# Side-chain requirements for a minibinder against a recombinase domain

An arginine projecting from a target helix marks this binding site, where it meets both acidic and aromatic side chains of a 75-residue minibinder. The target is a resolvase/invertase-type recombinase catalytic domain-containing protein from Xanthomonadaceae. Nothing here is assayed: all structures and effects on binding are model predictions.

Target sequence: MISLPPDTHLVFEDRPGYLYARVSGPRDNRDISIAYWTLVAEQVRLRQARKLMVVEALGEREGDYEVPFMVDALIEMGLDKIQVAFVVNRIDILGAMEHGEILALERGANGRVFDNASVAERWLRHGGS

Starting binder sequence: HLTPKEQKNERLLAEAKVTTAQIENNSVELEKAIAQVKKDSGTPSEPQAENLARLILRLEKGQDELVYFVKEMQA

A model of the two together, with the target as the first chain:
Amino acid sequence: MISLPPDTHLVFEDRPGYLYARVSGPRDNRDISIAYWTLVAEQVRLRQARKLMVVEALGEREGDYEVPFMVDALIEMGLDKIQVAFVVNRIDILGAMEHGEILALERGANGRVFDNASVAERWLRHGGS
Amino acid sequence: HLTPKEQKNERLLAEAKVTTAQIENNSVELEKAIAQVKKDSGTPSEPQAENLARLILRLEKGQDELVYFVKEMQA
Repeated sequence: MISLPPDTHLVFEDRPGYLYARVSGPRDNRDISIAYWTLVAEQVRLRQARKLMVVEALGEREGDYEVPFMVDALIEMGLDKIQVAFVVNRIDILGAMEHGEILALERGANGRVFDNASVAERWLRHGGS
Repeated sequence: HLTPKEQKNERLLAEAKVTTAQIENNSVELEKAIAQVKKDSGTPSEPQAENLARLILRLEKGQDELVYFVKEMQA
């Protein structure tokens, strides 16, 4: 059973054309990242989602982002097989997330990182070919 | 008094201005990164190649947004 700390919240919405997930809370670390992405991947499978938006609204990272490890983990979860828009609300982490975006693209994944949910939604609806 | 179409287009043009500024900034960073590769050895290291790819992808995202704005104004 995968669970999140009590002060970390993950919400799902079935939106027209894509699955929406939002994770929020005061902390960010490797265990939180693995936990929430595992829960997201489970819902993608259960709902048979082809397009996904994940909005992350977490606090500052405790420790290293471990970008190559996290990319490998997301691919192992099957998230390389769908269109994924990852939205972050902090400019200071955008470069690190874009590093992961490049690594994922090199492995054939169809994912992009954004700092704006409206831009991400436009890409999910009109881009991604 | 602006019509709804004119209000939409004014908003789209404002978004295009922001996107254009982002494209300009990323283009300047790409030119700096290319110049640094030439200064060093003329062949990018793996971190330099990663950074070049990241900046090129940012430019592609900006271009996609401008195309969307034009299509939306034509609709």

Binder helix 2 supplies most of the interface. Its R54, R58 and K61 meet target E98 and E101, its E60 and D64 pair with target R112, and its E65 and Y68 contact the projecting arginine, R122. Binder E15 reaches R122 from helix 1. Each mutant is compared with the parent, the best design so far, and all edits are to the binder.

## Helix 2 from target E98 to H126

The R58->Y, E65->D mutant's affinity is estimated to be far lower than the parent's. In the parent, binder R58 forms a salt bridge with target E98, while binder E65 rests on target V119 and pairs with R122. The mutant cannot be placed reliably, so the lost positive charge, the shortened acid or both may be responsible.

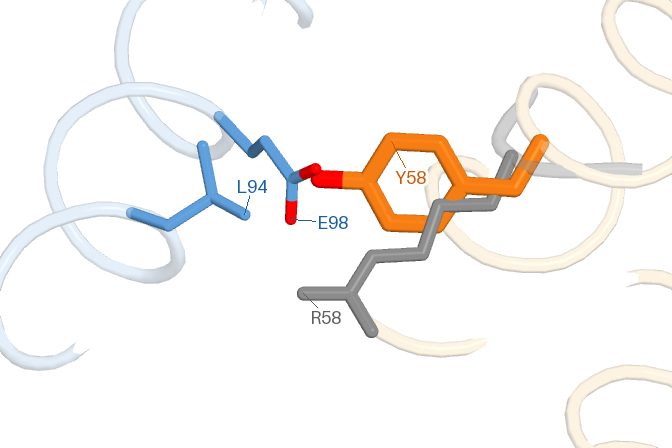
R58->Y laid onto the parent's pose near target L94 and E98, with the old side chain gray, the new one orange and target residues blue. In every panel, a dashed line is a polar contact in that particular model; the text goes by what most predictions agree on, which may be fewer bonds.

Combining A53->V with E65->D brings a large predicted loss in complex formation. Binder A53 lies against target I102, where a branched valine might fit poorly. No dependable pose emerges, and the shared E65->D edit is a plausible but unproven cause.

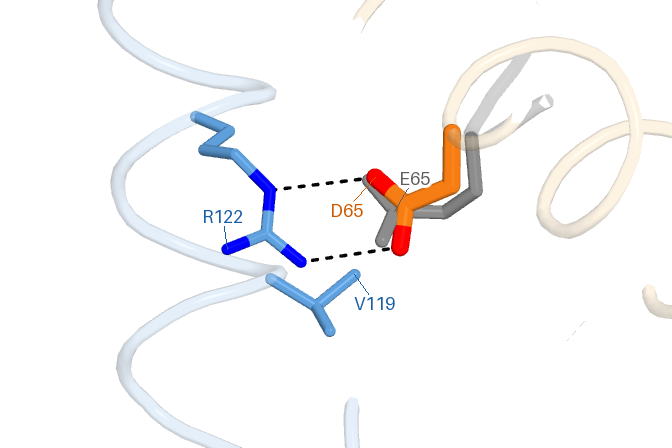
E65->D with target V119 and R122.

The computed effect of E65->N on binding is a large reduction. Asparagine is shorter than glutamate and uncharged, so it cannot keep the salt bridge to target R122. The mutant's placement is uncertain, but this parent appears to depend heavily on position 65.

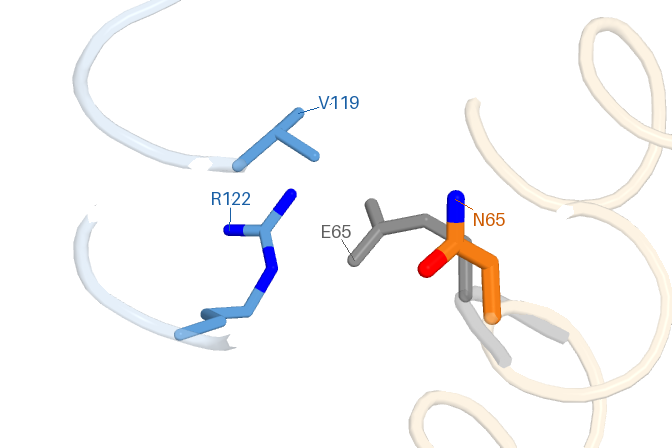
E65->N laid onto the parent's pose, with target V119 and R122.

In this model, E65->Q appears to leave the binder worse at binding. Glutamine retains glutamate's length and its contact with target V119, but loses the salt bridge to R122. The milder penalty relative to asparagine suggests that both reach and charge matter in this parent.

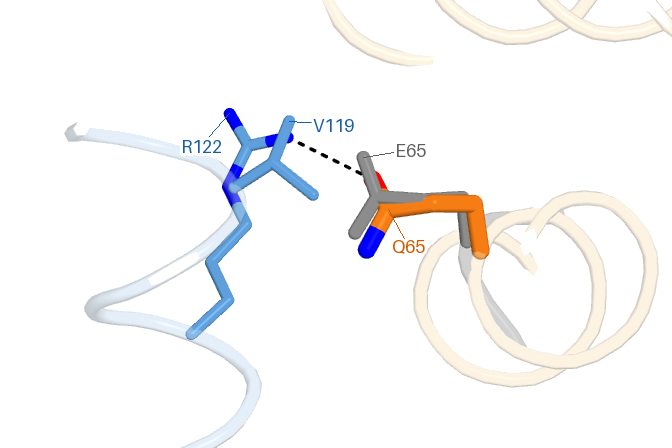
E65->Q with target V119 and R122.

Following E72->D, the binder is expected to bind more tightly. Binder E72 has no persistent partner, whereas D72 forms salt bridges with target R122 and R125 and a hydrogen bond with H126. The shorter acid may hold its carboxylate better within this basic patch. Binder Y68, F69 and K71 also gain packing against target W123, R122 and H126, respectively, while binder A53 and L57 lose contact with target I102. This mutant becomes the parent.

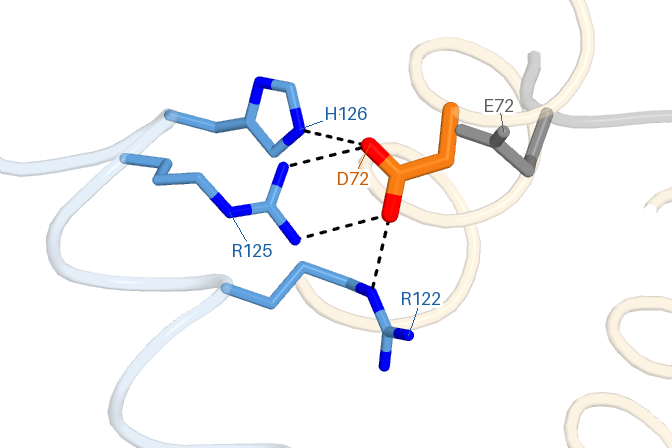
E72->D with target R122, R125 and H126.

## The target arginines and the H99 helix

The E15->Y, E60->Y pair is a probable impairment, and a large one, to predicted binding. Binder Y15 only grazes target R122, and binder Y60 lies against target R112, each giving up a salt bridge. Binder D72 also loses its bridge to R122, although it and E65 gain packing there. Packing seems a poor substitute for charge pairing, but neither edit is tested alone.

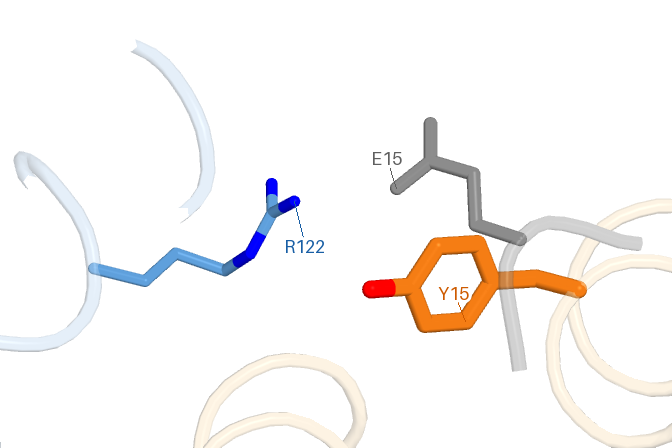
E15->Y with target R122.

The E50->I mutant's affinity is estimated to be higher than the parent's. Isoleucine gives up a hydrogen bond to target H99 but still leans on it, and binder A53 and L57 regain contact with target I102. A nonpolar residue may let this end of helix 2 settle against a target helix that carries several acids. E50->I is carried forward alongside E72->D.

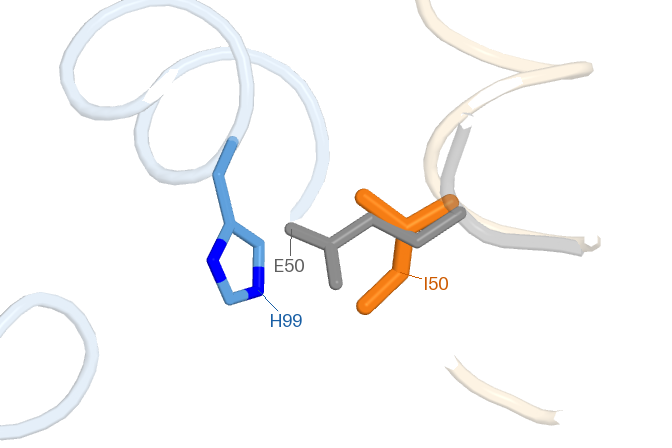
E50->I with target H99.

For K61->Y, the modelled consequence for complex formation is a large loss. Binder K61 pairs with target E101, lies along R112 and donates a hydrogen bond to the V113 backbone. Tyrosine touches E101 and R112 but reproduces neither polar interaction, which probably explains the penalty. A new salt bridge from binder R58 to target E101 does not compensate.

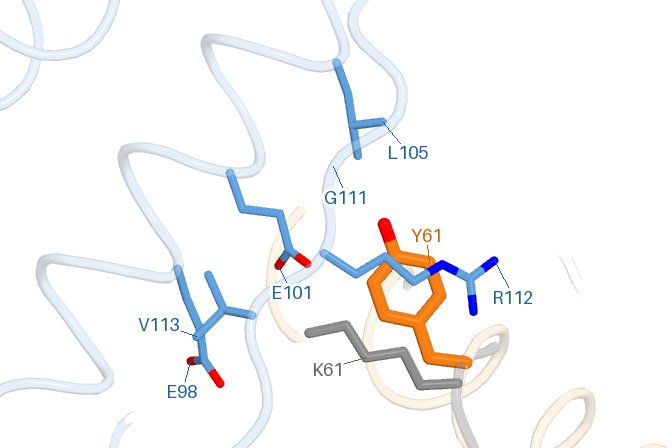
K61->Y with target E98, E101, L105, G111, R112 and V113.

## The W123 surface and the binder's periphery

The predicted effect of Y68->F on binding is neutral, so the parent is retained. Both rings contact target R122, W123, H126 and G127, suggesting that the hydroxyl contributes little.

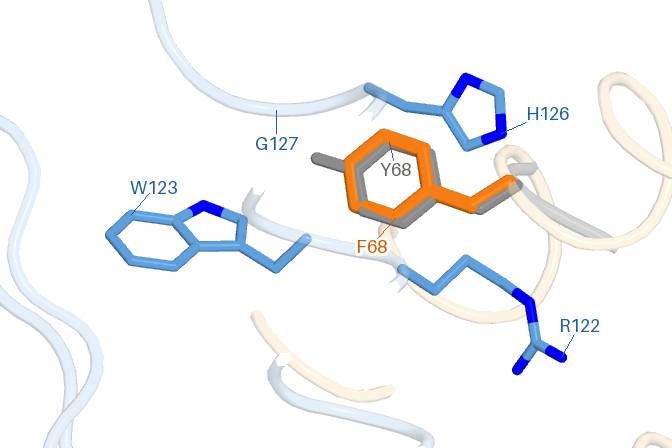
Y68->F with target R122, W123, H126 and G127.

In this model, L57->K with Y68->H appears to leave the binder much worse at binding. Binder L57 covers target E101 and I102; lysine keeps only the I102 contact and brings a positive charge near target R112. The smaller histidine at binder position 68 no longer reaches target G127. Repulsion and reduced packing could both contribute.

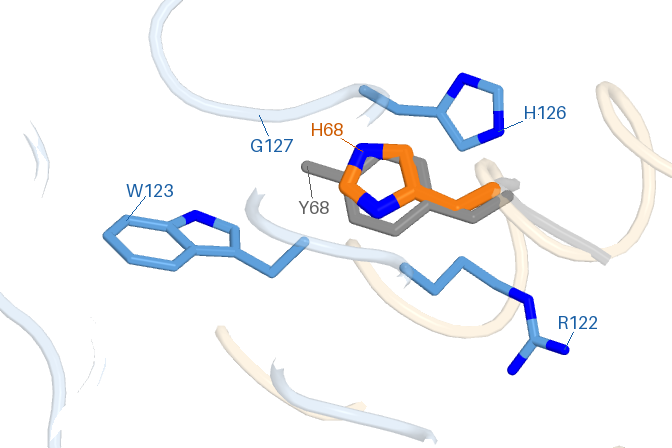
Y68->H with target R122, W123, H126 and G127.

Following P4->E, the binder is expected to bind about as tightly as the parent. Neither residue makes lasting contact with the target from this position early in helix 1, and the edit is not kept.

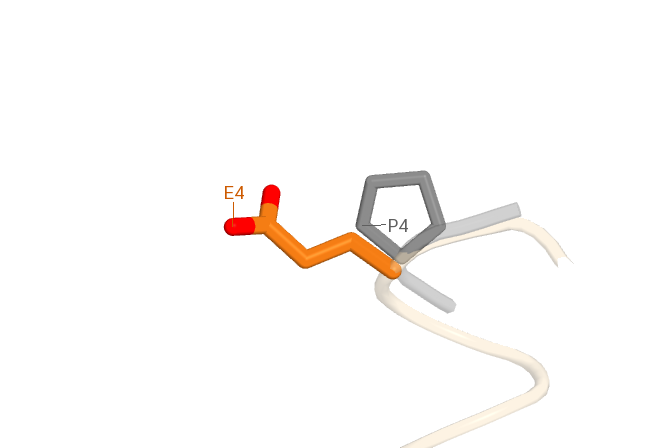
P4->E, with no target residue close enough to draw.

## Helix 2 opposite target E101, V119 and R122

Together, K61->I and E65->Y are predicted to impair binding severely. They remove the charges that pair with target E101 and R122, along with the amine that reaches the V113 backbone. Those losses are a likely cause, although no reliable complex is available to inspect.

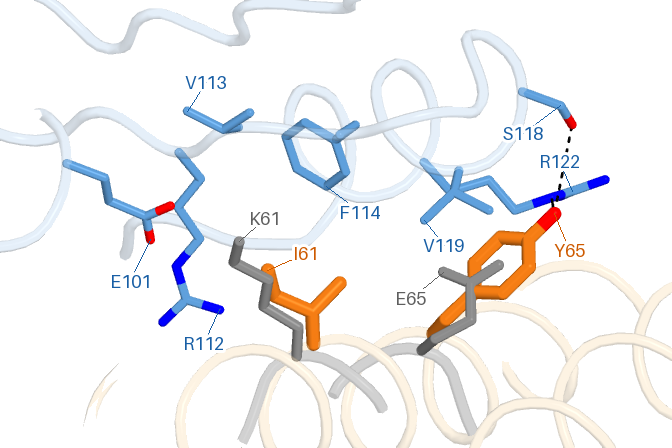
K61->I and E65->Y with target E101, R112, V113, F114, S118, V119 and R122.

The E65->R, D72->Y mutant's affinity is estimated to be far below the parent's. Both original acids pair with target R122, and binder D72 also engages target R125 and H126. The mutant's pose is unresolved, but a cation and a bulky neutral ring probably complement this basic patch poorly.

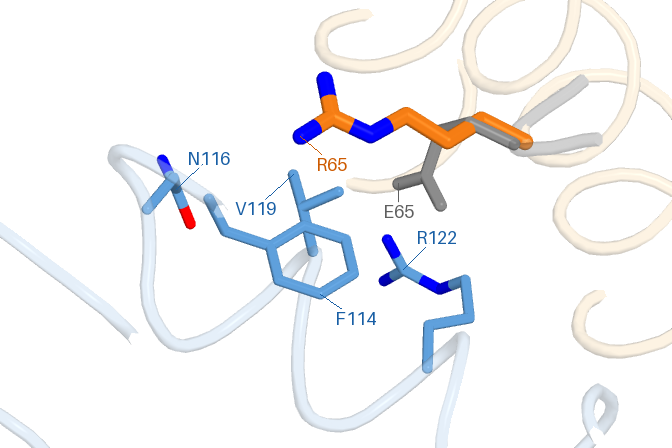
E65->R laid onto the parent's pose, with target F114, N116, V119 and R122.

## Around target I102 and R122

Combining A53->K with F69->L brings a large predicted gain in complex formation. Binder K53 preserves alanine's contact with target I102 and adds a salt bridge to E106, while binder L69 rests against target R122 as phenylalanine does. The new charge pair is the more visible explanation, but the edits are not separated. Both enter the parent.

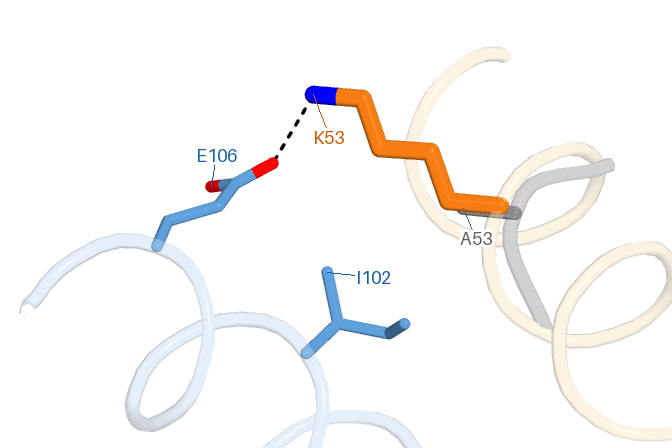
A53->K with target I102 and E106.

The computed effect of N51->E with K71->I on binding is neutral. Binder position 51 has no stable target contact in either form, and isoleucine keeps lysine's packing against target H126. Binder R54 gains contact with target G95, while binder D72 loses its bridge to target R122. Neither edit is retained.

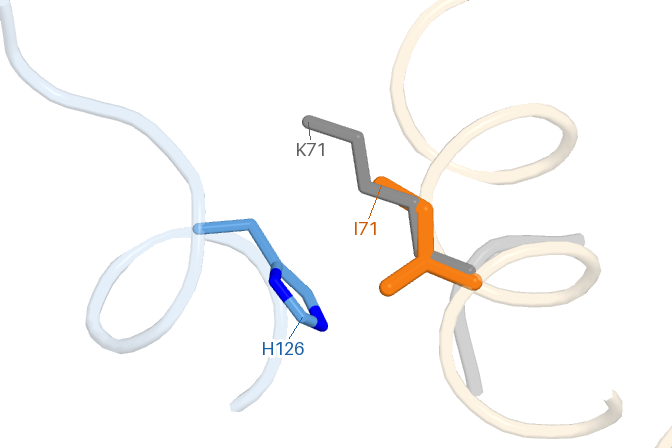
K71->I with target H126.

In this model, E65->N appears to leave the current parent no better or worse at binding, and it is not adopted. Asparagine still touches target V119 and replaces the R122 salt bridge with a hydrogen bond. The same edit is very costly in the starting design, so the contacts added since may reduce reliance on this position.

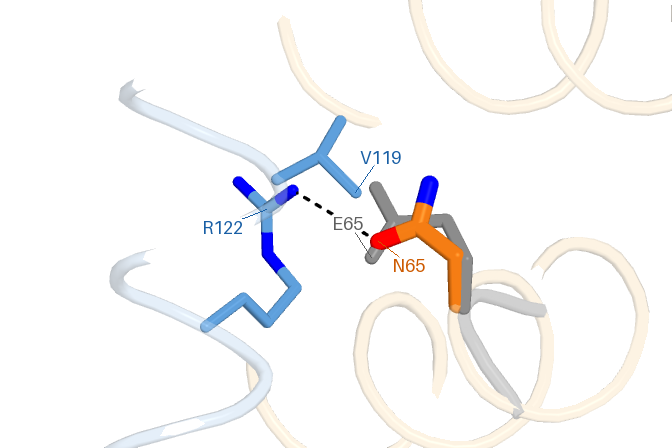
E65->N with target V119 and R122.

Following I50->L, the binder is expected to bind about as tightly as the parent. Leucine keeps the contact with target H99 and also reaches I102, without evident benefit. Either aliphatic residue seems adequate, and isoleucine stays.

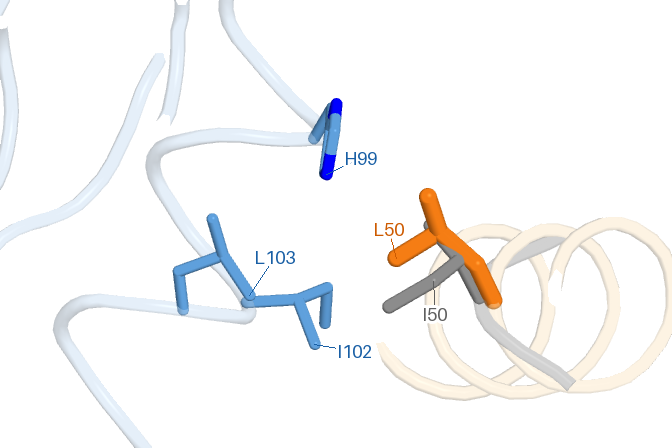
I50->L with target H99, I102 and L103.

## The whole interface

The best design carries E50->I, A53->K, F69->L and E72->D. Its predicted binding ranks far above that of the start, and its interface is modelled with confidence.

Final binder sequence: HLTPKEQKNERLLAEAKVTTAQIENNSVELEKAIAQVKKDSGTPSEPQAINLKRLILRLEKGQDELVYLVKDMQA

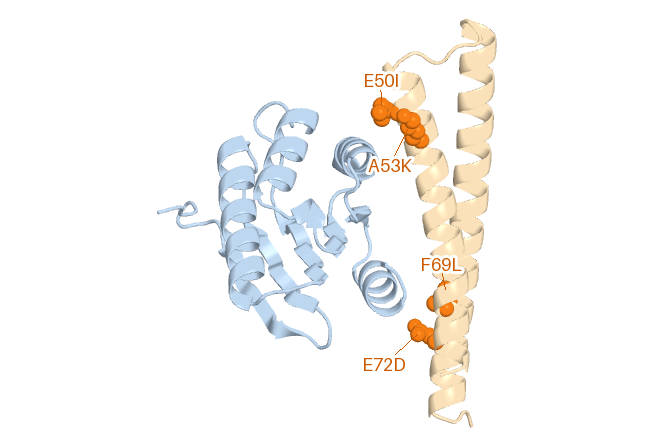
The final complex, with the target pale blue, the binder pale orange and side chains that differ from the start as orange spheres.

The predictions favor a binder helix whose charges complement the target's. Basic residues at binder positions 53, 54, 58 and 61 meet target E106, E98 and E101, with K61 also bonding to the target backbone. Acids at binder positions 60 and 64 face target R112, and those at 15, 65 and 72 surround target R122, with aspartate preferred over glutamate at 72. For packing, the favored design has an aliphatic residue at 50 and leucines at 57 and 69, and either tyrosine or phenylalanine serves at 68.

The predictions disfavor replacing salt-bridging residues with tyrosine and, less certainly, placing positive charge beside the target's arginines, though much of that evidence comes from paired edits. Glutamate is the safest choice at binder position 65, where a neutral amide is tolerated only in the design with stronger predicted contacts elsewhere.